# Substitutions in a minibinder against a sigma-70 factor

The binder covers a mostly helical surface, where hydrophobic side chains lie among arginines, on a Sigma-70 family RNA polymerase sigma factor from Muribaculaceae. All structures and binding outcomes here are computed, not measured.

Target sequence: MTRKEFEIKSQQCRPMMLRVAYAILADREEAADAVQDALLKLWRGRESLATVSNPSAYFNIAVRNAAMDIYGHRCRSEVSFNDGAGLPDSKVHADAETRTDASMVMKAIDALPDNSRMVMRLSAIAGLSSKEIADMTGMTDMNVRAILSRTRKKLKELFEK

Starting binder, 91 residues: MSSSFEVNPRAYEILRSIFLRKRPYLEDPDIVREFLKDLLKAGSVDEVQDVFEKALEKIKNPEDREILEFYYLSVLYLREIFLDDEDEEEE

The predicted pose of the binder on its target:
């Protein structure tokens, strides 16, 4: 792959890469770093890209790996600032003066168990299919679909009329 | 399907109420108005992301950028929650 071909393909893939990184990391600056790390690795291996039928899949794999590396370093540096508070299937406990329905959704998603939260973020933010999420997380497609179904139903209840 | 929020008027009302409460933090009310309008017309995750990234090019105040990010996530999550089963089954 020539430099010009790589630049064009990188520009085409960058939006998806950023969504994947952001879904994993929940931090715009770290997500940008992951994308840059992935692009550097892909540039260094660009000759191998010339022989593949679907270069975009390699861009997505590279960014997932870069984001997971950043996530792993963050987890080793952090003590268990743990999402163990992923408690409630929050029924809406709105402070009537200051809360909004969207704020309640954010809190409810943050309170999900780690796997469910990651699956929801990869679906909502990255726009990945259940099969793509399964491949990325090591879960089964069936388990991913079950998580999405249960979680969507639970979150819809926050907006019941 | 042209736009997820045209088929989800409840999500639209939630987003509007959030914007009204956060307006004092934004630098330029016209940018906020255009952002909301474009965000609600977006028909895909790609389009929502594009609207958000373009707004971040115009808004530089860190607190306002956090508000834009909150709205970006709100739209994506609300779209996800009210996703049609047919789209969901299309894998």
């Amino acid at each position: 792959m020539t430099r010009k071909e790589f630049e064009i393909k990188s520009q085409q893939c960058r939006p998806m890469m950023l969504r994947v990184a952001y879904a994993i990391l929940a931090d715009r600056e770290e997500a940008a770093d992951a994308v840059q790390d992935a692009l550097l690795k892909l540039w260094r291996g660009r000759e191998s890209l010339a022989t593949v039928s679907n270069p975009s899949a390699y861009f997505n794999i590279a960014v997932r790996n870069a984001a997971m590396d950043i996530y792993g370093h963050r987890c080793r540096s952090e003590v268990s600032f743990n999402d163990g508070a992923g408690l409630p299937d929050s029924k809406v406990h709105a402070d009537a003066e200051t809360r909004t329905d969207a704020s309640m959704v954010m809190k409810a998603i943050d309170a999900l168990p780690d796997n469910s939260r990651m699956v929801m973020r990869l679906s909502a933010i990255a726009g990945l299919s259940s099969k793509e999420i399964a491949d990325m997380t090591g879960m089964t497609d069936m388990n991913v679909r079950a998580i999405l179904s249960r979680t969507r139903k639970k979150l819809k209840e926050l907006f019941e009329k | 399907m042209s736009s997820s929020f045209e088929v989800n008027p409840r999500a639209y009302e939630i987003l509007r109420s959030i914007f009204l409460r956060k307006r004092p933090y934004l630098e330029d009310p016209d940018i906020v108005r255009e952002f909301l309008k474009d965000l609600l017309k977006a028909g895909s995750v790609d389009e929502v992301q594009d609207v958000f990234e373009k707004a971040l090019e115009k808004i530089k105040n860190p607190e306002d950028r956090e508000i834009l990010e909150f709205y970006y996530l709100s739209v994506l999550y609300l779209r996800e929650i009210f996703l049609d089963d047919e789209d969901e089954e299309e894998e």

Each design is made from, and compared with, the best so far, called the template. Residues belong to the binder unless marked as the target's.

## R21K, K22S, Y71L

Q: Arg21 in helix 1 grazes target Thr100, while Lys22 beside it and Tyr71 in helix 4 make no lasting contact. Before I order these substitutions, are they predicted to hurt binding?

A: No, they are predicted to help, and this design becomes the template. Lys21 brushes target Thr98, Arg99 and Thr100, while Ser22 and Leu71 stay off the interface. The contacts do not explain the gain.

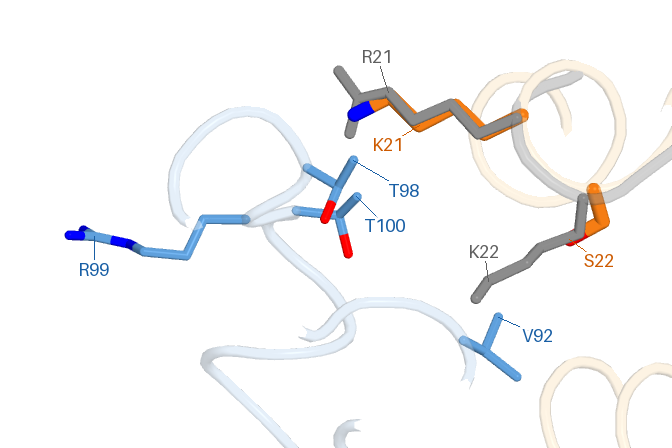
R21K and K22S with target Thr98, Arg99 and Thr100; old side chains are gray, new ones orange and target residues blue. Each close-up shows one of several predicted models, with close polar atoms joined by dashes; a bond that most other predictions lack is treated as absent in the text.

## A11T, F70S, E80P

Q: Ala11 in helix 1 has no target partner. In helix 4, Phe70 rests against target Ala102 and Met106, while Glu80 hydrogen-bonds to target Ser123 and forms a salt bridge with target Arg152. What is the expected affinity change?

A: A large predicted decrease. The binder shifts, Thr11 remains unengaged, and Ser70 and Pro80 only skim the target. Proline removes the polar bonds and may distort the helix, though its effect is not isolated.

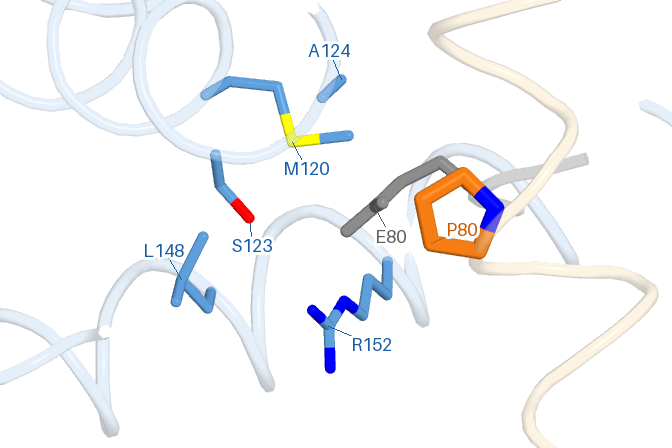
E80P with target Met120, Ser123 and Arg152.

## R10A, L73K, E80N

Q: Arg10 in helix 1 hydrogen-bonds to the backbone of target Phe159. In helix 4, Leu73 nestles among target Tyr22, Met106 and Ile125, and Glu80 pairs with target Arg152. Is this design positive, negative or null for predicted affinity?

A: Negative, most likely. Ala10 loses contact, Lys73 misses target Met106, and Asn80 hydrogen-bonds to target Ser123 and Arg152 without a salt bridge. Adding charge to a hydrophobic patch and removing it beside an arginine could both be costly.

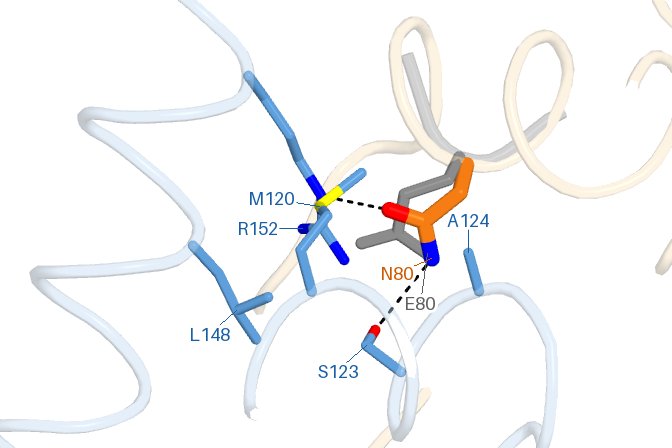
E80N with target Ser123, Ala124 and Arg152.

## D46L, Q49V, F82V

Q: In helix 3, Asp46 forms a salt bridge with target Arg19, and Gln49 hydrogen-bonds to that arginine and the backbone of target Pro15. Phe82 in helix 4 touches target Phe159. Would you label this design gain, loss or neutral?

A: A large predicted loss. The binder cannot be placed reliably, so its new contacts are unknown. Leucine and valine cannot reproduce the polar bonds of helix 3, which may contribute.

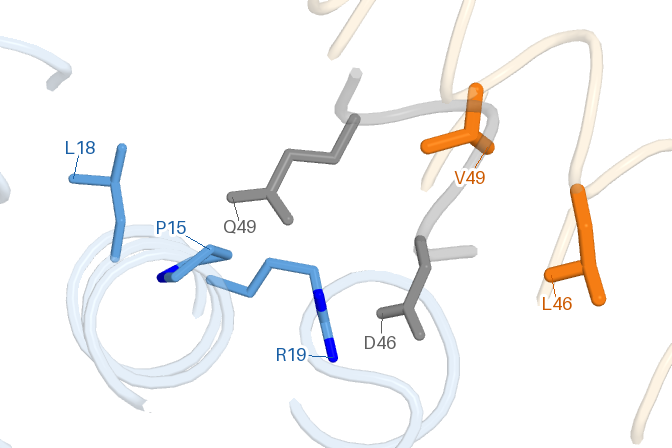
Q49V and D46L laid onto the template's pose, with target Pro15, Leu18 and Arg19.

## I67L, Y77H, E90D

Q: In helix 4, Ile67 touches target Val92, while Tyr77 lies against target Val105, Met106, Ile109, Ala124 and Ile125 and hydrogen-bonds to target Arg121. Glu90 in the tail is free. Do these substitutions weaken modelled binding?

A: Yes, greatly. The binder adopts a different pose, with His77 hydrogen-bonding to target Ser10 and Arg14 and Leu67 grazing target Leu40 and Arg44. Histidine may be too small and polar for the original patch.

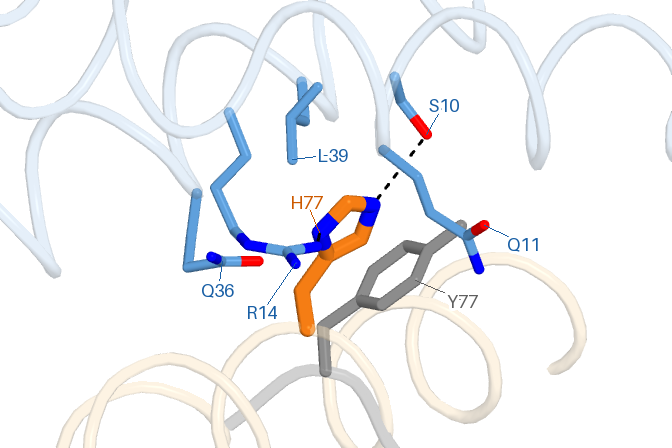
Y77H with target Ser10, Gln11, Arg14 and Leu39, the old binder laid onto the new pose.

## I14M, Y25K

Q: In helix 1, Ile14 contacts target Asp101, Ala102 and Phe159, while Tyr25 has no regular partner. Would you expect these substitutions to loosen the binder's hold?

A: No, the predicted hold is about the same, and the template stays. Met14, also hydrophobic, keeps those contacts. Lys25 adds a salt bridge to target Asp95 without an evident net benefit.

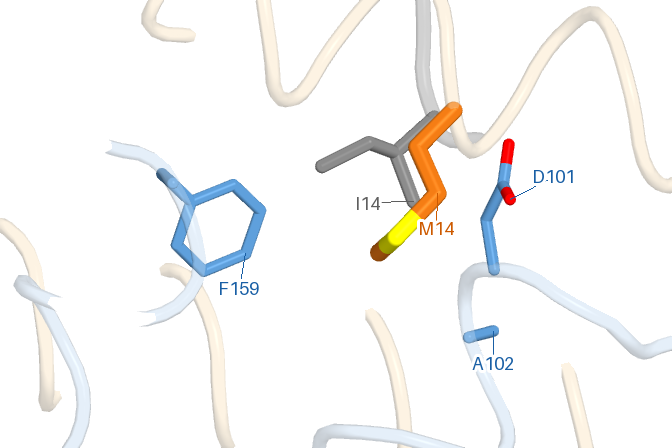
I14M with target Asp101, Ala102 and Phe159.

## E13R, I14M, L73G

Q: Glu13 in helix 1 is off the interface, Ile14 touches target Asp101, Ala102 and Phe159, and Leu73 meets target Tyr22, Met106 and Ile125. Before this goes on the order sheet, does it hurt binding?

A: Yes, predicted binding suffers badly. Arg13 and Met14 behave like their predecessors, but Gly73 loses contact, and Glu69 lets go of target Tyr22. Since I14M appears tolerated in the previous design, the likely cause is glycine, which leaves a gap and favors helices poorly.

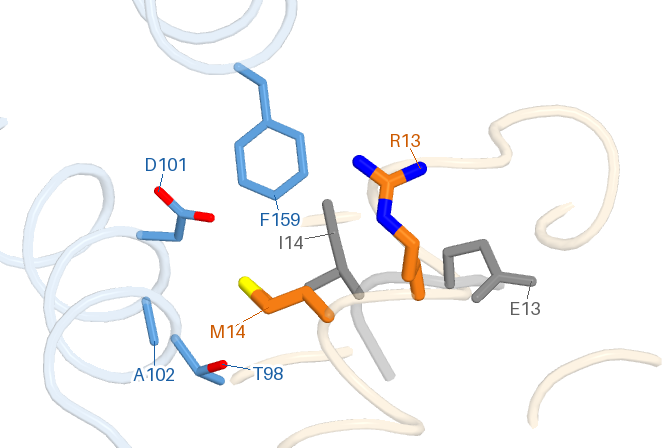
I14M and E13R with target Thr98, Asp101, Ala102 and Phe159.

## D46E, E69D, L76I

Q: Asp46 pairs with target Arg19. In helix 4, Glu69 hydrogen-bonds to target Tyr22 and leans on target Arg28, while Leu76 touches target Ile125. What affinity change is expected?

A: A large computed decrease. Glu46 loses the salt bridge, Asp69 pairs with target Arg28 but leaves target Tyr22, and Ile76 touches target Ala124 and Ile125. Charges are preserved, which suggests that length and shape matter.

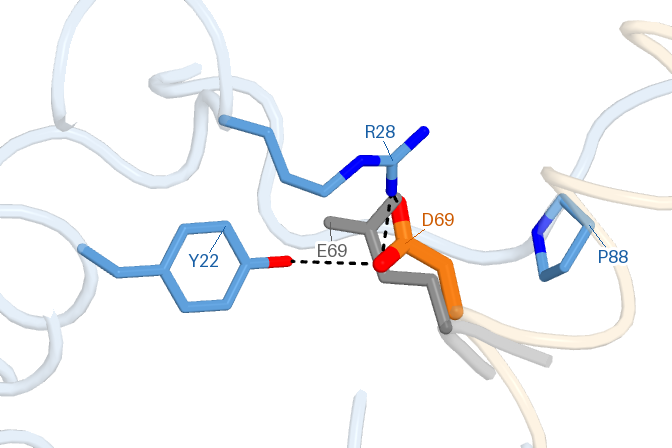
E69D with target Tyr22 and Arg28.

## E66F, D87R

Q: Glu66 in helix 4 makes no lasting contact, and Asp87 in the tail brushes target Arg145. Do you rate the pair positive, negative or null for modelled affinity?

A: Negative, most likely. Phe66 reaches target Leu87 and Pro88, while Arg87 finds no partner. Ile18 loses target Ala102 and Leu73 loses target Met106, perhaps outweighing the new packing.

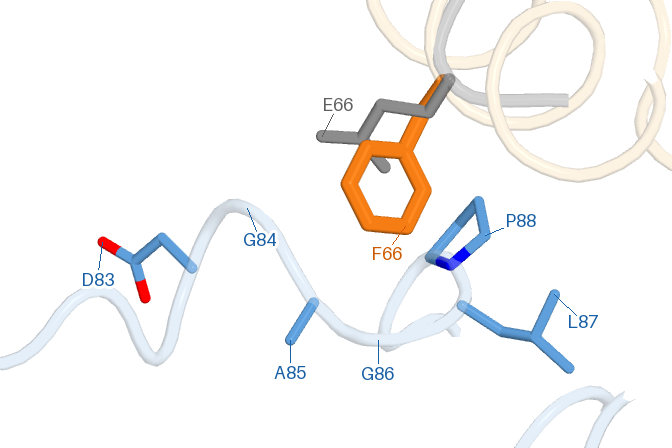
E66F with target Leu87 and Pro88.

## L73Y, E88Q

Q: Leu73 sits among target Tyr22, Met106 and Ile125, and Glu88 in the tail is unengaged. Is the label for binding gain, loss or neutral?

A: A predicted loss. Gln88 stays free, and Tyr73 keeps target Tyr22 and Ile125 but misses target Met106. Lysine and glycine miss it too, suggesting that leucine fits this spot particularly well.

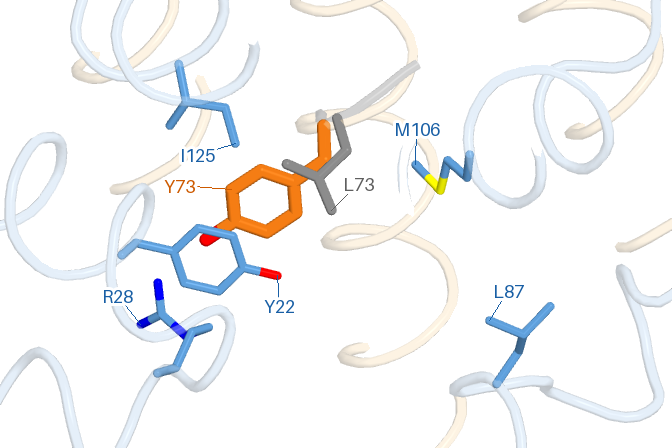
L73Y with target Tyr22, Met106 and Ile125.

## R10M, E80D

Q: Arg10 bonds to the backbone of target Phe159, and Glu80 to target Ser123 and Arg152. Does this design weaken binding?

A: Yes, predicted binding is far weaker, and no dependable pose emerges. Methionine cannot supply arginine's hydrogen bond, and aspartate may be too short for glutamate's partners. Either could be responsible.

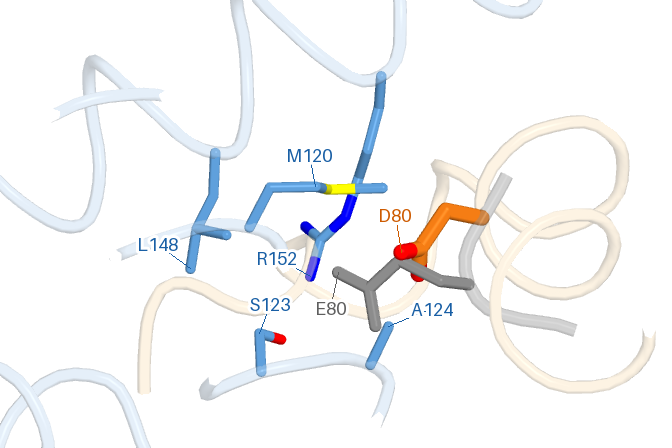
E80D laid onto the template's pose, with target Ser123 and Arg152.

## I14L, L56S, F82A

Q: Ile14 contacts target Asp101, Ala102 and Phe159, Leu56 in helix 3 grazes target Arg28, and Phe82 also meets target Phe159. Would you expect a looser hold?

A: Yes, the modelled hold loosens greatly, and the binder shifts. Leu14 loses target Asp101, Ser56 still grazes target Arg28, and Ala82 falls out of contact. Lost aromatic packing is a plausible contributor.

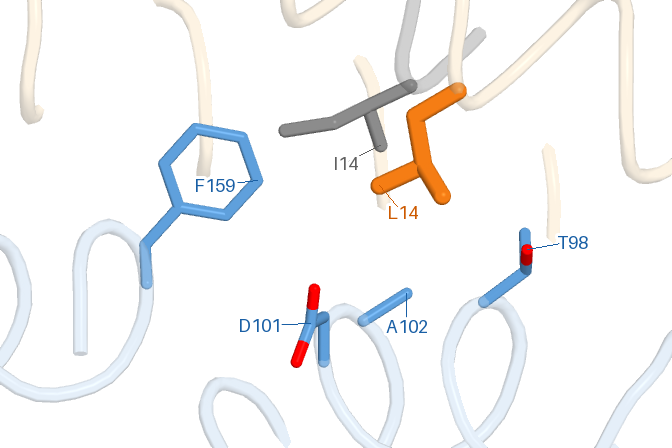
I14L with target Asp101, Ala102 and Phe159.

## F52G, L56Y, I67Y

Q: Phe52 in helix 3 lies against target Arg28, which Leu56 brushes, and Ile67 touches target Val92. Before I order this design, should I expect it to hurt binding?

A: Yes, predicted binding suffers. Gly52 loses contact, although Tyr56 now meets target Arg28 and Tyr67 keeps target Val92. The new rings may not compensate for a glycine within the helix.

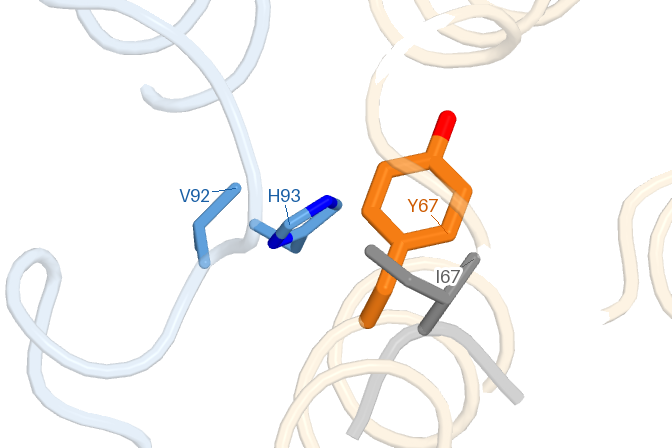
I67Y with target Val92 and His93.

## F5L, F70N

Q: Phe5 in the N-terminal loop has no target partner, and Phe70 rests on target Ala102 and Met106. What is the expected change in affinity?

A: A predicted increase, and this design becomes the template. Leu5 stays free, and Asn70 only skims target Ala102, Ser103 and Met106. Leu78 gains target Val105 and Phe82 gains target Lys156 and Glu160, while Ile14 and Ile81 shed some packing. The end of helix 4 may settle better, but neither substitution can be credited alone.

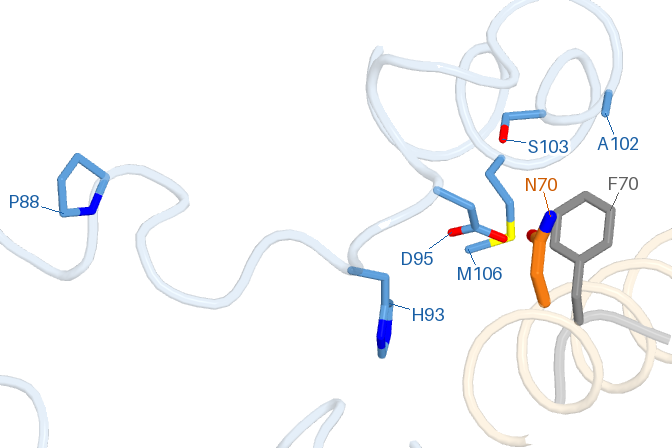
F70N with target Ala102, Ser103 and Met106.

## E63K, E66K, Y77F

Q: In helix 4, Glu63 and Glu66 are unengaged, while Tyr77 contacts target Val105, Met106, Ile109, Arg121, Ala124 and Ile125. Is the predicted effect on affinity positive, negative or null?

A: Null, most likely, so the template stays. Neither lysine engages the target, and Phe77 keeps every partner except target Val105. The ring appears to matter more than its hydroxyl.

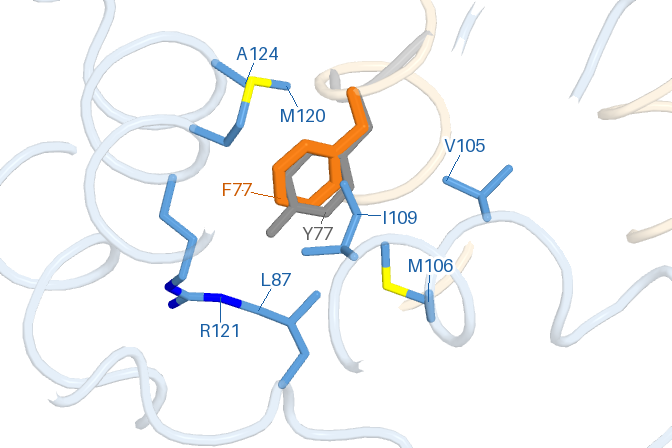
Y77F with target Met106, Ile109, Arg121 and Ala124.

## V45L, F82Y

Q: Val45 in helix 3 touches target Arg19, and Phe82 lies against target Lys156, Phe159 and Glu160. Which label fits: gain, loss or neutral?

A: A large loss in predicted binding. The binder shifts, Leu45 loses contact, and Tyr82 keeps only target Lys156. Asp46 and Gln49 also lose their polar bonds. Extra bulk at either position may unseat the binder.

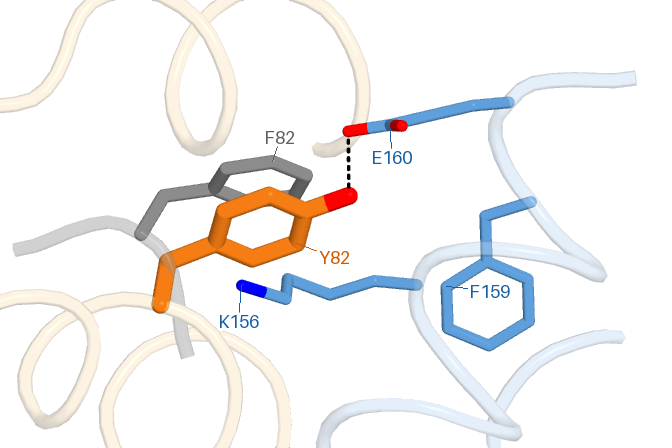
F82Y with target Lys156, Phe159 and Glu160, the old binder laid onto the new pose.

## What this target wants

The best design by prediction carries F5L, R21K, K22S, F70N and Y71L: MSSSLEVNPRAYEILRSIFLKSRPYLEDPDIVREFLKDLLKAGSVDEVQDVFEKALEKIKNPEDREILENLYLSVLYLREIFLDDEDEEEE

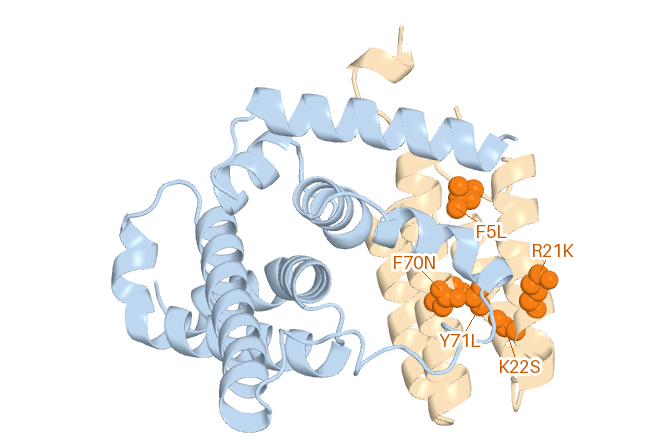
The final complex, with the target pale blue, the binder pale orange and side chains that differ from the start as orange spheres.

The predictions favor a hydrophobic face on helix 4: leucine at 73 against target Tyr22, Met106 and Ile125, tyrosine or phenylalanine at 77, and phenylalanine at 82 against target Phe159.

Around that face, they favor polar side chains of suitable reach: Glu80 for target Ser123 and Arg152, Glu69 for target Tyr22 and Arg28, Asp46 and Gln49 for target Arg19, and Arg10 for the backbone of target Phe159. Val45 and Phe52 add packing against target Arg19 and Arg28, respectively.

Because the substitutions come in groups, each preference is an inference. The predictions argue against glycine or proline at helical contacts, charge or a bulky ring at 73, histidine at 77, and resizing the acids that bond to the target. The predicted gains come from changes at the edge of the interface or away from it, with these central residues kept.